Designing an antibody Fv against an IS110-like transposase domain

A tyrosine on a helix stands out at this site, which also offers nonpolar side chains, lysines, glutamates and loops with accessible backbone. The target is the Transposase IS110-like N-terminal domain-containing protein from Enterobacteriaceae, possibly just one domain of it.

Target sequence: MSVSNQRCAGIDVSKSTLDIAISNIAQSFTVPNEDGGFIQILKELKRNETQLILMEASGGLESGVAGYLQSEGFNVVVINPRQARDFARAMGYLDKTDQI

Starting Fv: VH: QVQLQQSDAELVKPGASVKISCKASGYVFVLDQMHWAKQKPEQGLEWIGYILPLNDETKYNEKFKGKATLTADKSSSTAYMQLNSLTSEDSAVYFCKRAPIDHWGQGTTLTVSS VL: DIQMTQSPASLSVSVGETVTITCRASENIKYHLAWYQQKQGKSPQLLVYAASVLADGVPSRFSGSGSGTQYSLKINSLQSEDFGSYYCQHLYTLPLTFGGGTRLEIK

Predicted starting complex, target first:
Amino acid sequence: MSVSNQRCAGIDVSKSTLDIAISNIAQSFTVPNEDGGFIQILKELKRNETQLILMEASGGLESGVAGYLQSEGFNVVVINPRQARDFARAMGYLDKTDQI
Amino acid sequence: QVQLQQSDAELVKPGASVKISCKASGYVFVLDQMHWAKQKPEQGLEWIGYILPLNDETKYNEKFKGKATLTADKSSSTAYMQLNSLTSEDSAVYFCKRAPIDHWGQGTTLTVSS
Amino acid sequence: DIQMTQSPASLSVSVGETVTITCRASENIKYHLAWYQQKQGKSPQLLVYAASVLADGVPSRFSGSGSGTQYSLKINSLQSEDFGSYYCQHLYTLPLTFGGGTRLEIK
């Protein structure tokens, strides 16, 4: 169990949709990859007090949501798929060993 | 429950420097930006800048470059703003503010008096 | 720098009235706008973010709207606890400029 994981979310980016998984929320949700969807993500991230957002670089498809969330002050990490897997593993390890 | 506790009011002489603190609790300090704002009586709010404690990334309003220096101490979950070469124009209430999940410190009143 | 022009600067109104405060940005800020309420001697508190989304715990008599360069905060059926100062702030590009504020006073 990691208390710090309660502050993280992942976004899976597609051309037309974004799939969001917020830590400690069993059910993910999907929104359109456009301004209306970005606002819905923002609302859910704030409601759940999310601090760190992870997404994979996706040929620029991620730039809209990443830019939107960054403008609102979120800590958004955009990494390639290999780096995302390694980073997620490292963050999981740090969460278990850190007192946050 | 998130708290941002700022240091006490300061009365200082022109030309001096001051360091205002903002101690955070109730969230992972290093992962959110800490912003600072200035409010003079009758003049509203001015954004000064922010620091992301994770990597010490700072961004400043150009107006405050050279005046304000933002730092953070990760071990104590405390953000700091140092104001240099003080003049009467620096007399104001200064706030720290967490972003993007909004929480404000209580404000620190700075009085610069000859 | 994006300038935020907030109007009116002050307003004297009675409980029960409807109030609209506006902010005009010098450039398109793409809904990156927050509204804050500040009561005398207190810190600002967030009311609205993303131009139209109410922060948790904010009464539904508050609403935000707008797009592009024109944004508004509306208070329906004003209550006695609503008096104080109101500020907009854009969050689009640095610096994150505030509007000049609106002081809402009891008539």

All structures and outcomes here are computed, not measured, and real binding may differ. Binder residues carry H: for the heavy chain or L: for the light chain, while target residues have no prefix. Numbering runs sequentially along each chain. Each variant makes one swap in the parent, the best design so far.

1. What does H:G26S do in CDR-H1? Prediction: The variant is predicted to bind about as well as the parent. Glycine and serine both hydrogen-bond to R7 through their backbone, so the added side chain seems to contribute little. The parent stays.

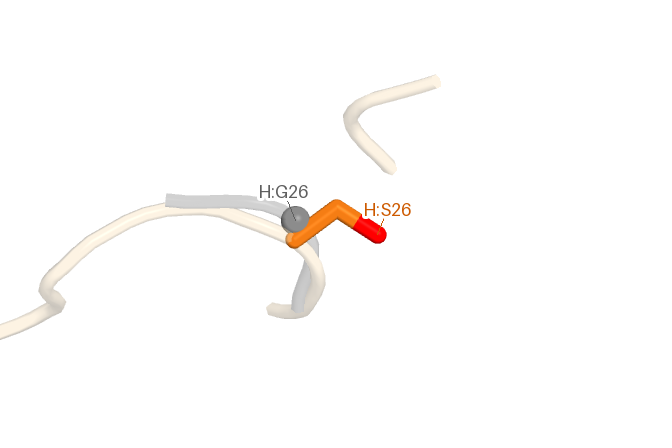
H:G26S, with the old residue gray and the new orange; target residues, blue in close-ups, are too distant to appear here. In every panel, a dashed line is a polar contact in that particular model; the discussion ignores those that don't recur across predictions.

2. How does the framework swap L:Y49R fare? Prediction: It is expected to hurt badly and is dropped. The tyrosine lies against L42, K43 and K46, whereas the arginine variant cannot be placed reliably on the target. Replacing a ring with a positive charge beside these lysines plausibly causes repulsion.

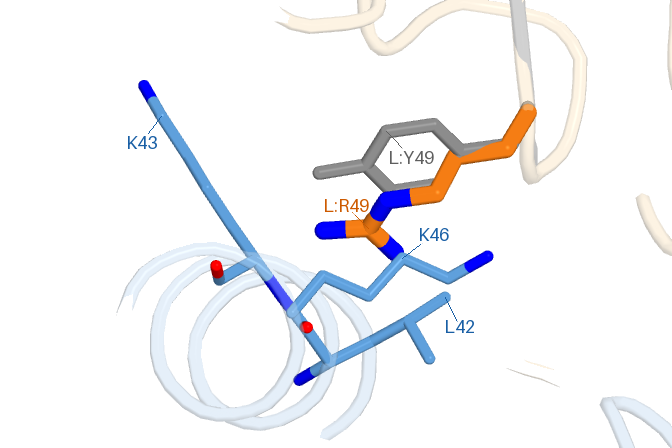
L:Y49R laid onto the parent's pose, beside L42, K43 and K46.

3. What follows from H:Y27A in CDR-H1? Prediction: This variant is far less likely to bind, by the model. Tyrosine rests on Q51, but alanine makes no lasting contact. H:G26 also loses its backbone hydrogen bond to R7, and H:R98 no longer sits near that arginine. The ring may help position the surrounding loop. The parent keeps it.

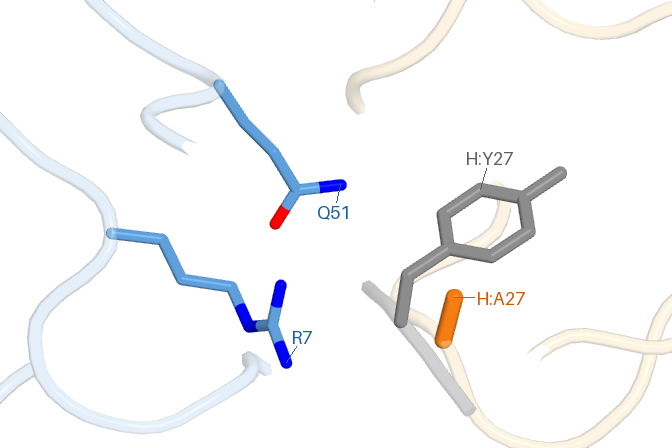
H:Y27A with R7 and Q51.

4. What is the effect of H:A99Y in CDR-H3? Prediction: It is expected to make little difference. Alanine only grazes G73, while tyrosine lies against E72 and G73 and hydrogen-bonds to the E72 backbone. H:R98 gains a salt bridge with E49, and H:I101 reaches K46 and F74. However, L:H32 loses its packing against Y68 and E72, so gains and losses may cancel. The swap is not kept.

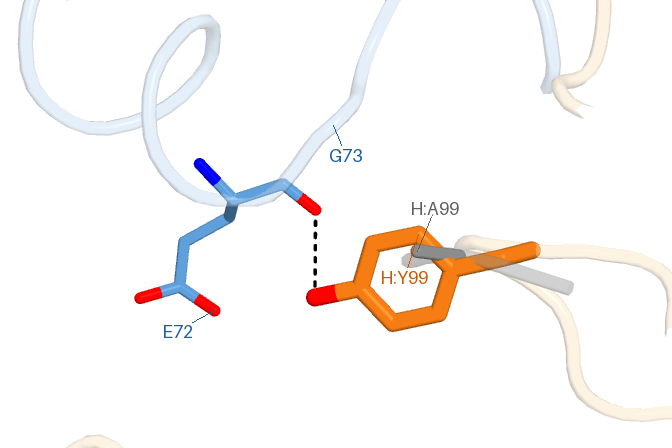
H:A99Y with E72 and G73.

5. How does H:Y27N compare with the parent? Prediction: It is predicted to bind worse and is set aside. Asparagine merely brushes R7 and Q51, and the backbone hydrogen bond from H:G26 to R7 disappears. A small amide apparently cannot replace the ring's broad contact with Q51.

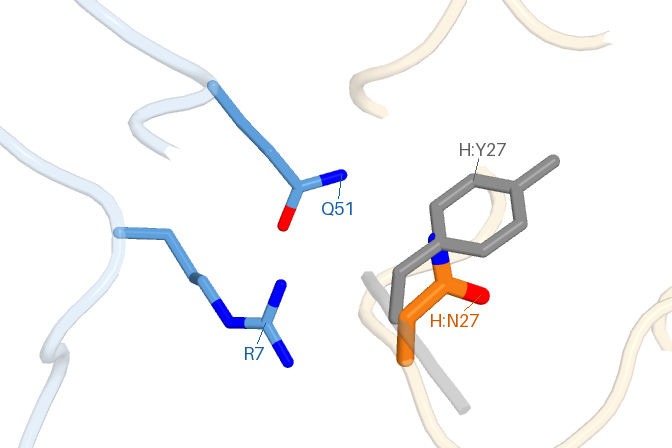
H:Y27N with R7 and Q51.

6. What happens with L:L91S in CDR-L3? Prediction: The swap is expected to help. Leucine hardly reaches S71 and E72, whereas serine hydrogen-bonds to E72. Elsewhere, H:V28 settles against R7 and L:A50 against I39. A small hydroxyl probably suits this polar spot better than a branched hydrocarbon. This variant becomes the parent.

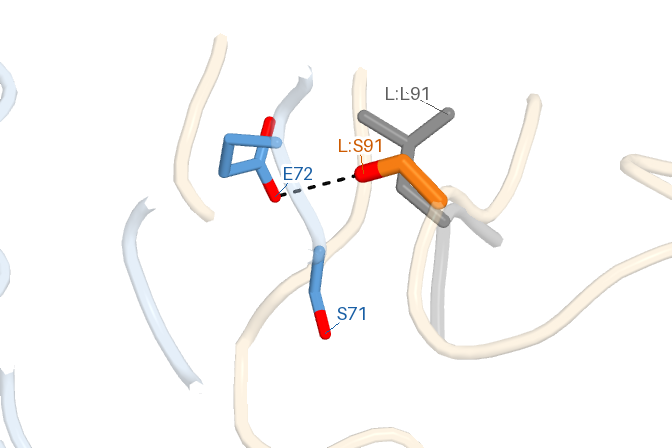
L:L91S with S71 and E72.

7. What does L:V53I do in CDR-L2? Prediction: By the model, the variant is about as likely to bind as the parent. Isoleucine keeps valine's contact with K43 and extends to I39, but H:V28 comes away from R7. The extra carbon brings no clear net gain, so valine stays.

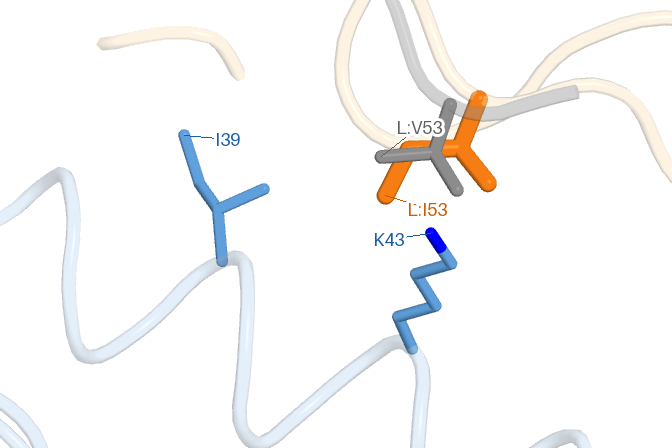
L:V53I with I39 and K43.

8. How does H:Y27D fare? Prediction: The variant is predicted to bind far worse and is discarded. Aspartate gives up the ring's packing against Q51 and only skims that residue and R7, forming no salt bridge. H:V28 and H:R98 also part from R7. A new contact between L:Y31 and D35 evidently does not compensate.

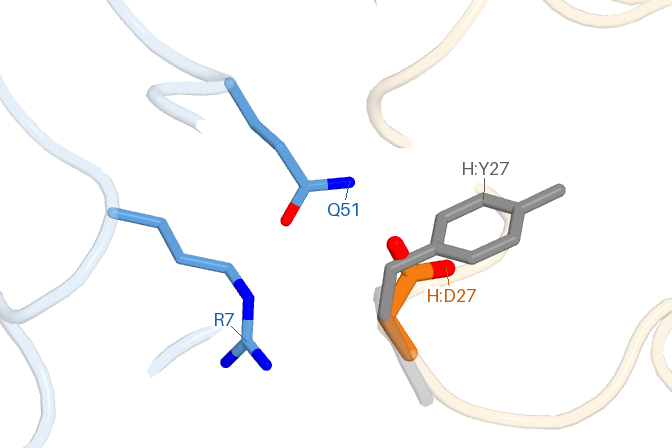
H:Y27D with R7 and Q51.

9. What comes of H:I101Q in CDR-H3? Prediction: It is expected neither to help nor to hurt appreciably. Isoleucine's contact with E49 gives way to a hydrogen bond from glutamine to the K46 backbone, while L:A50 loses touch with I39. The trade looks even, and the parent is unchanged.

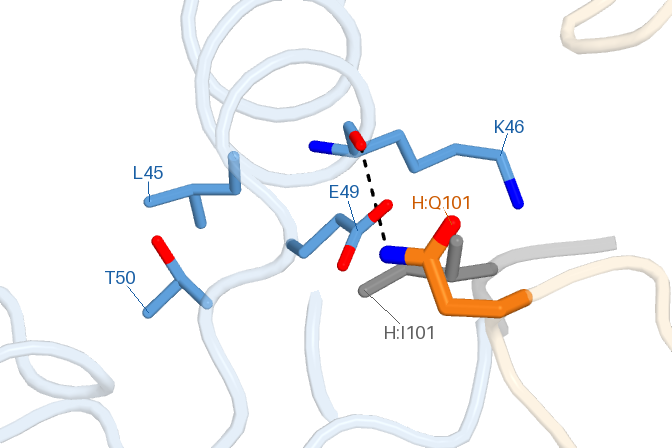
H:I101Q with L45, K46, E49 and T50.

10. What is the effect of H:Y27W? Prediction: This variant is predicted to bind much like the parent. Tryptophan rests on Q51 as tyrosine does. Set beside alanine, asparagine and aspartate, it suggests that a large aromatic face matters here and the hydroxyl is dispensable. Tyrosine is retained.

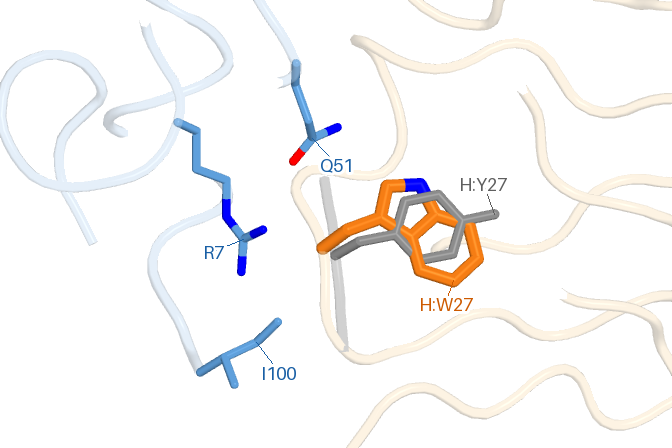
H:Y27W with the target's R7, Q51 and I100.

11. What happens with H:Q33V in CDR-H1? Prediction: The model makes binding far less likely. Glutamine fits against G73, which the shorter, branched valine scarcely reaches. H:V28 loses R7, and H:V30 and H:L54 lose Y93, so reach at this position may support contacts farther away. The swap is rejected.

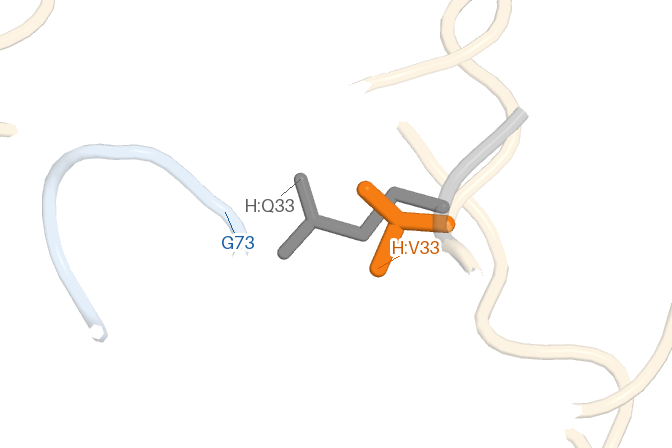
H:Q33V with G73.

12. How does L:H32S in CDR-L1 compare? Prediction: It is expected to hurt severely. Serine keeps histidine's hydrogen bond to E72 but not its packing against Y68 and E72. H:Y27 also loses Q51, H:V28 loses R7 and L:Y49 loses L42, although H:L52 now meets N75 and L:S91 presses against E72. The hydrogen bond seems insufficient without the ring, and histidine stays.

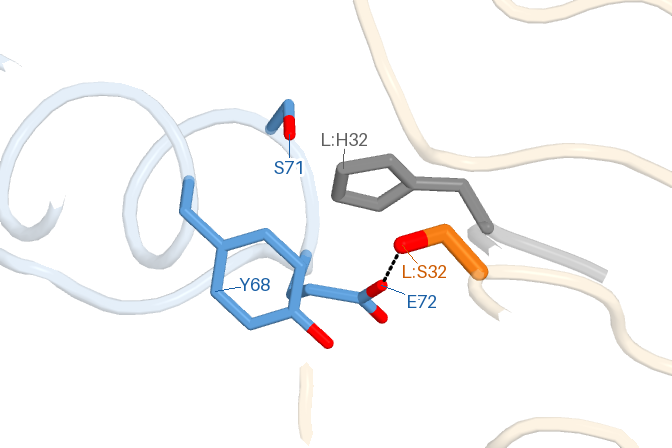
L:H32S with Y68, S71 and E72.

13. What follows from H:Q33Y? Prediction: The variant is predicted to bind better and becomes the parent. The pose shifts, and tyrosine lies across F74 and N75, whereas glutamine contacts G73. H:L31 gains a backbone hydrogen bond to N75, H:L52 meets N75, and L:H32 meets S71. These gains appear to outweigh the loss of H:V28 from R7 and of H:V30 and H:L54 from Y93, perhaps because the ring offers a broad surface where the target's loop enters a strand.

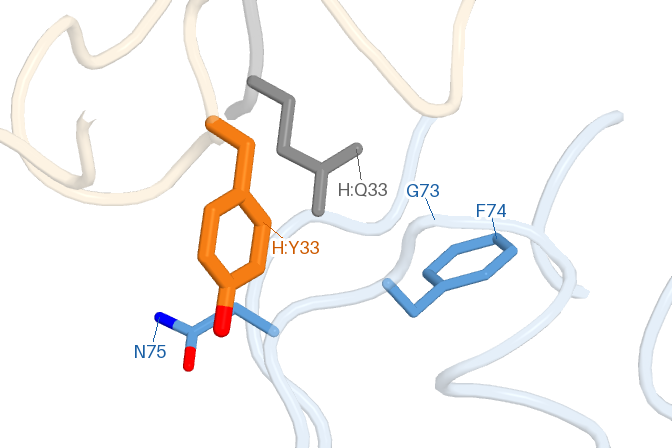
H:Q33Y with G73, F74 and N75.

14. What does H:I101Q do in this parent? Prediction: The variant is more likely to bind, by the model, and is carried forward. As in variant 9, contact with E49 is exchanged for a hydrogen bond to the K46 backbone, though now nothing is lost elsewhere. The shifted pose may suit glutamine better, but its own contacts do not explain the different outcome.

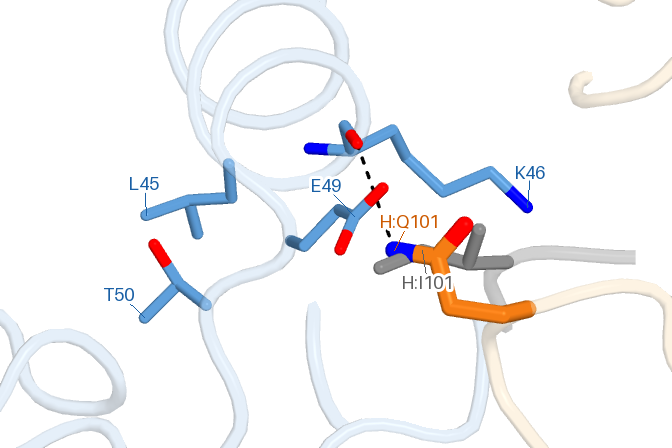
H:I101Q with L45, K46, E49 and T50.

15. What comes of the framework swap L:Y49E? Prediction: Little change in binding is expected. Tyrosine touches L42 and K46; glutamate gives up L42 but stays against K46 and forms a salt bridge with it. It also sits near the negative E72, and L:V53 loses I39, which may offset that gain. The contrast with arginine suggests that charge matters more than a ring here. Tyrosine remains.

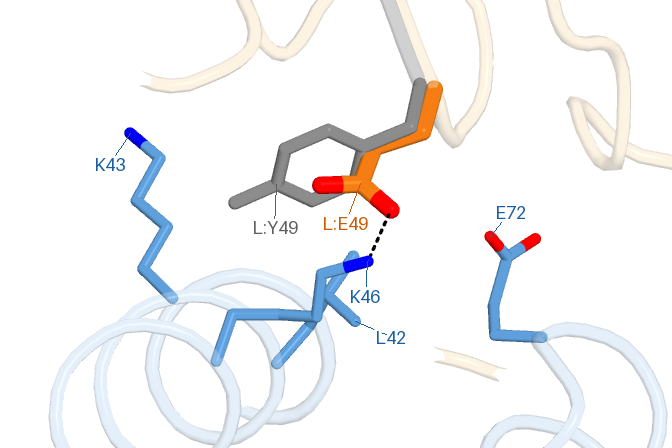
L:Y49E with L42, K43, K46 and E72.

16. How does H:G26R fare? Prediction: It is predicted to bind about as well as the parent and is not adopted. Glycine and arginine alike only graze R7, and a new contact between H:V28 and V3 brings no evident benefit. This position seems peripheral.

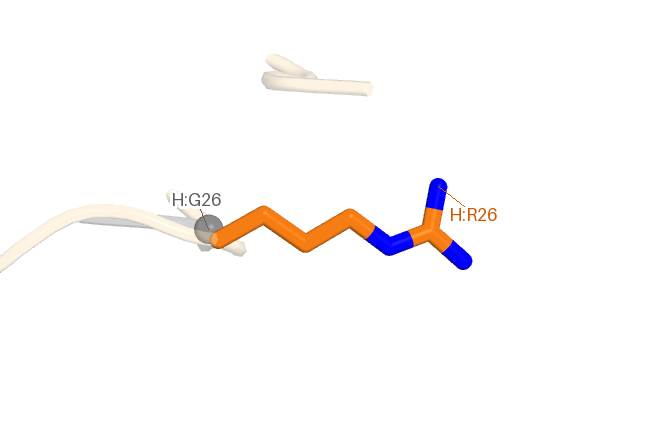
H:G26R, with no target residue near enough to draw.

17. What is the effect of H:Y33S? Prediction: The swap is expected to hurt greatly. Serine abandons F74 and N75 and makes only glancing contact with G73. The pose shifts, separating H:L52 from N75, L:H32 from S71 and L:V53 from I39, although L:S91 regains its hydrogen bond to E72. Like valine, serine is probably too short. The parent stands.

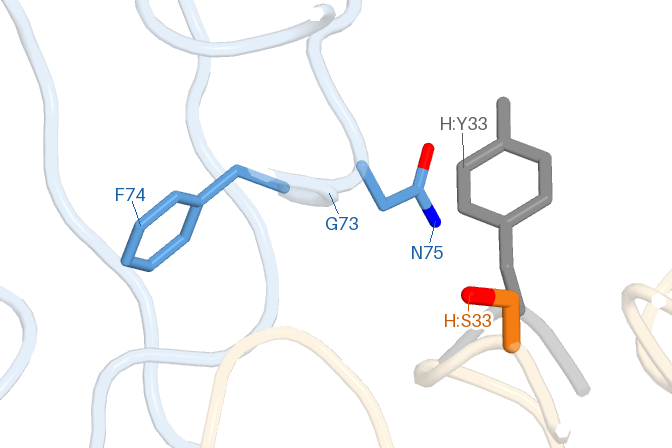
H:Y33S with G73, F74 and N75.

The best design is variant 14, which carries L:L91S, H:Q33Y and H:I101Q. It is predicted to bind far better than the starting Fv, and its interface is modelled with confidence.

Final Fv: VH: QVQLQQSDAELVKPGASVKISCKASGYVFVLDYMHWAKQKPEQGLEWIGYILPLNDETKYNEKFKGKATLTADKSSSTAYMQLNSLTSEDSAVYFCKRAPQDHWGQGTTLTVSS VL: DIQMTQSPASLSVSVGETVTITCRASENIKYHLAWYQQKQGKSPQLLVYAASVLADGVPSRFSGSGSGTQYSLKINSLQSEDFGSYYCQHSYTLPLTFGGGTRLEIK

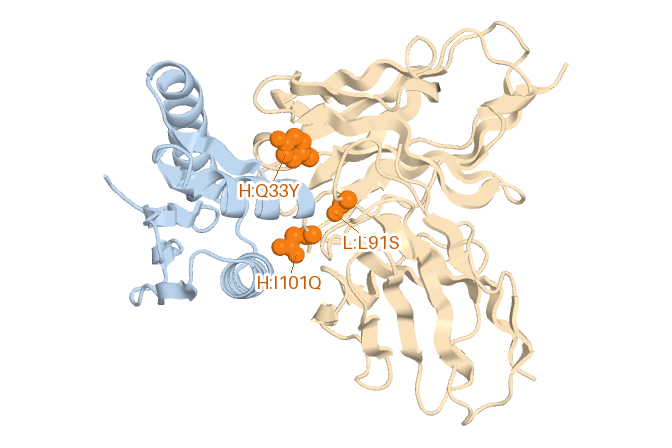
The final complex, with the target pale blue, the binder pale orange and side chains that differ from the start as orange spheres.

The predictions favor rings at the positions that appear to carry the interface: tyrosine or tryptophan at H:27 against Q51, tyrosine at H:33 against F74 and N75, and histidine at L:32 against Y68, S71 and E72. They also favor neutral hydrogen-bonding side chains: serine at L:91, which ends up bonded to the S71 backbone, and glutamine at H:101, bonded to the K46 backbone and favored once H:Y33 is present. H:D32 at Q51 and H:P100 at K46, G73 and F74 also line the modelled interface, though no swap tests them.

The predictions argue against short side chains at H:27, H:33 and L:32, and against arginine at L:49 beside the target's lysines, where tyrosine or glutamate is tolerated. Extra bulk at H:26, H:99 or L:53 is accommodated but brings no predicted gain.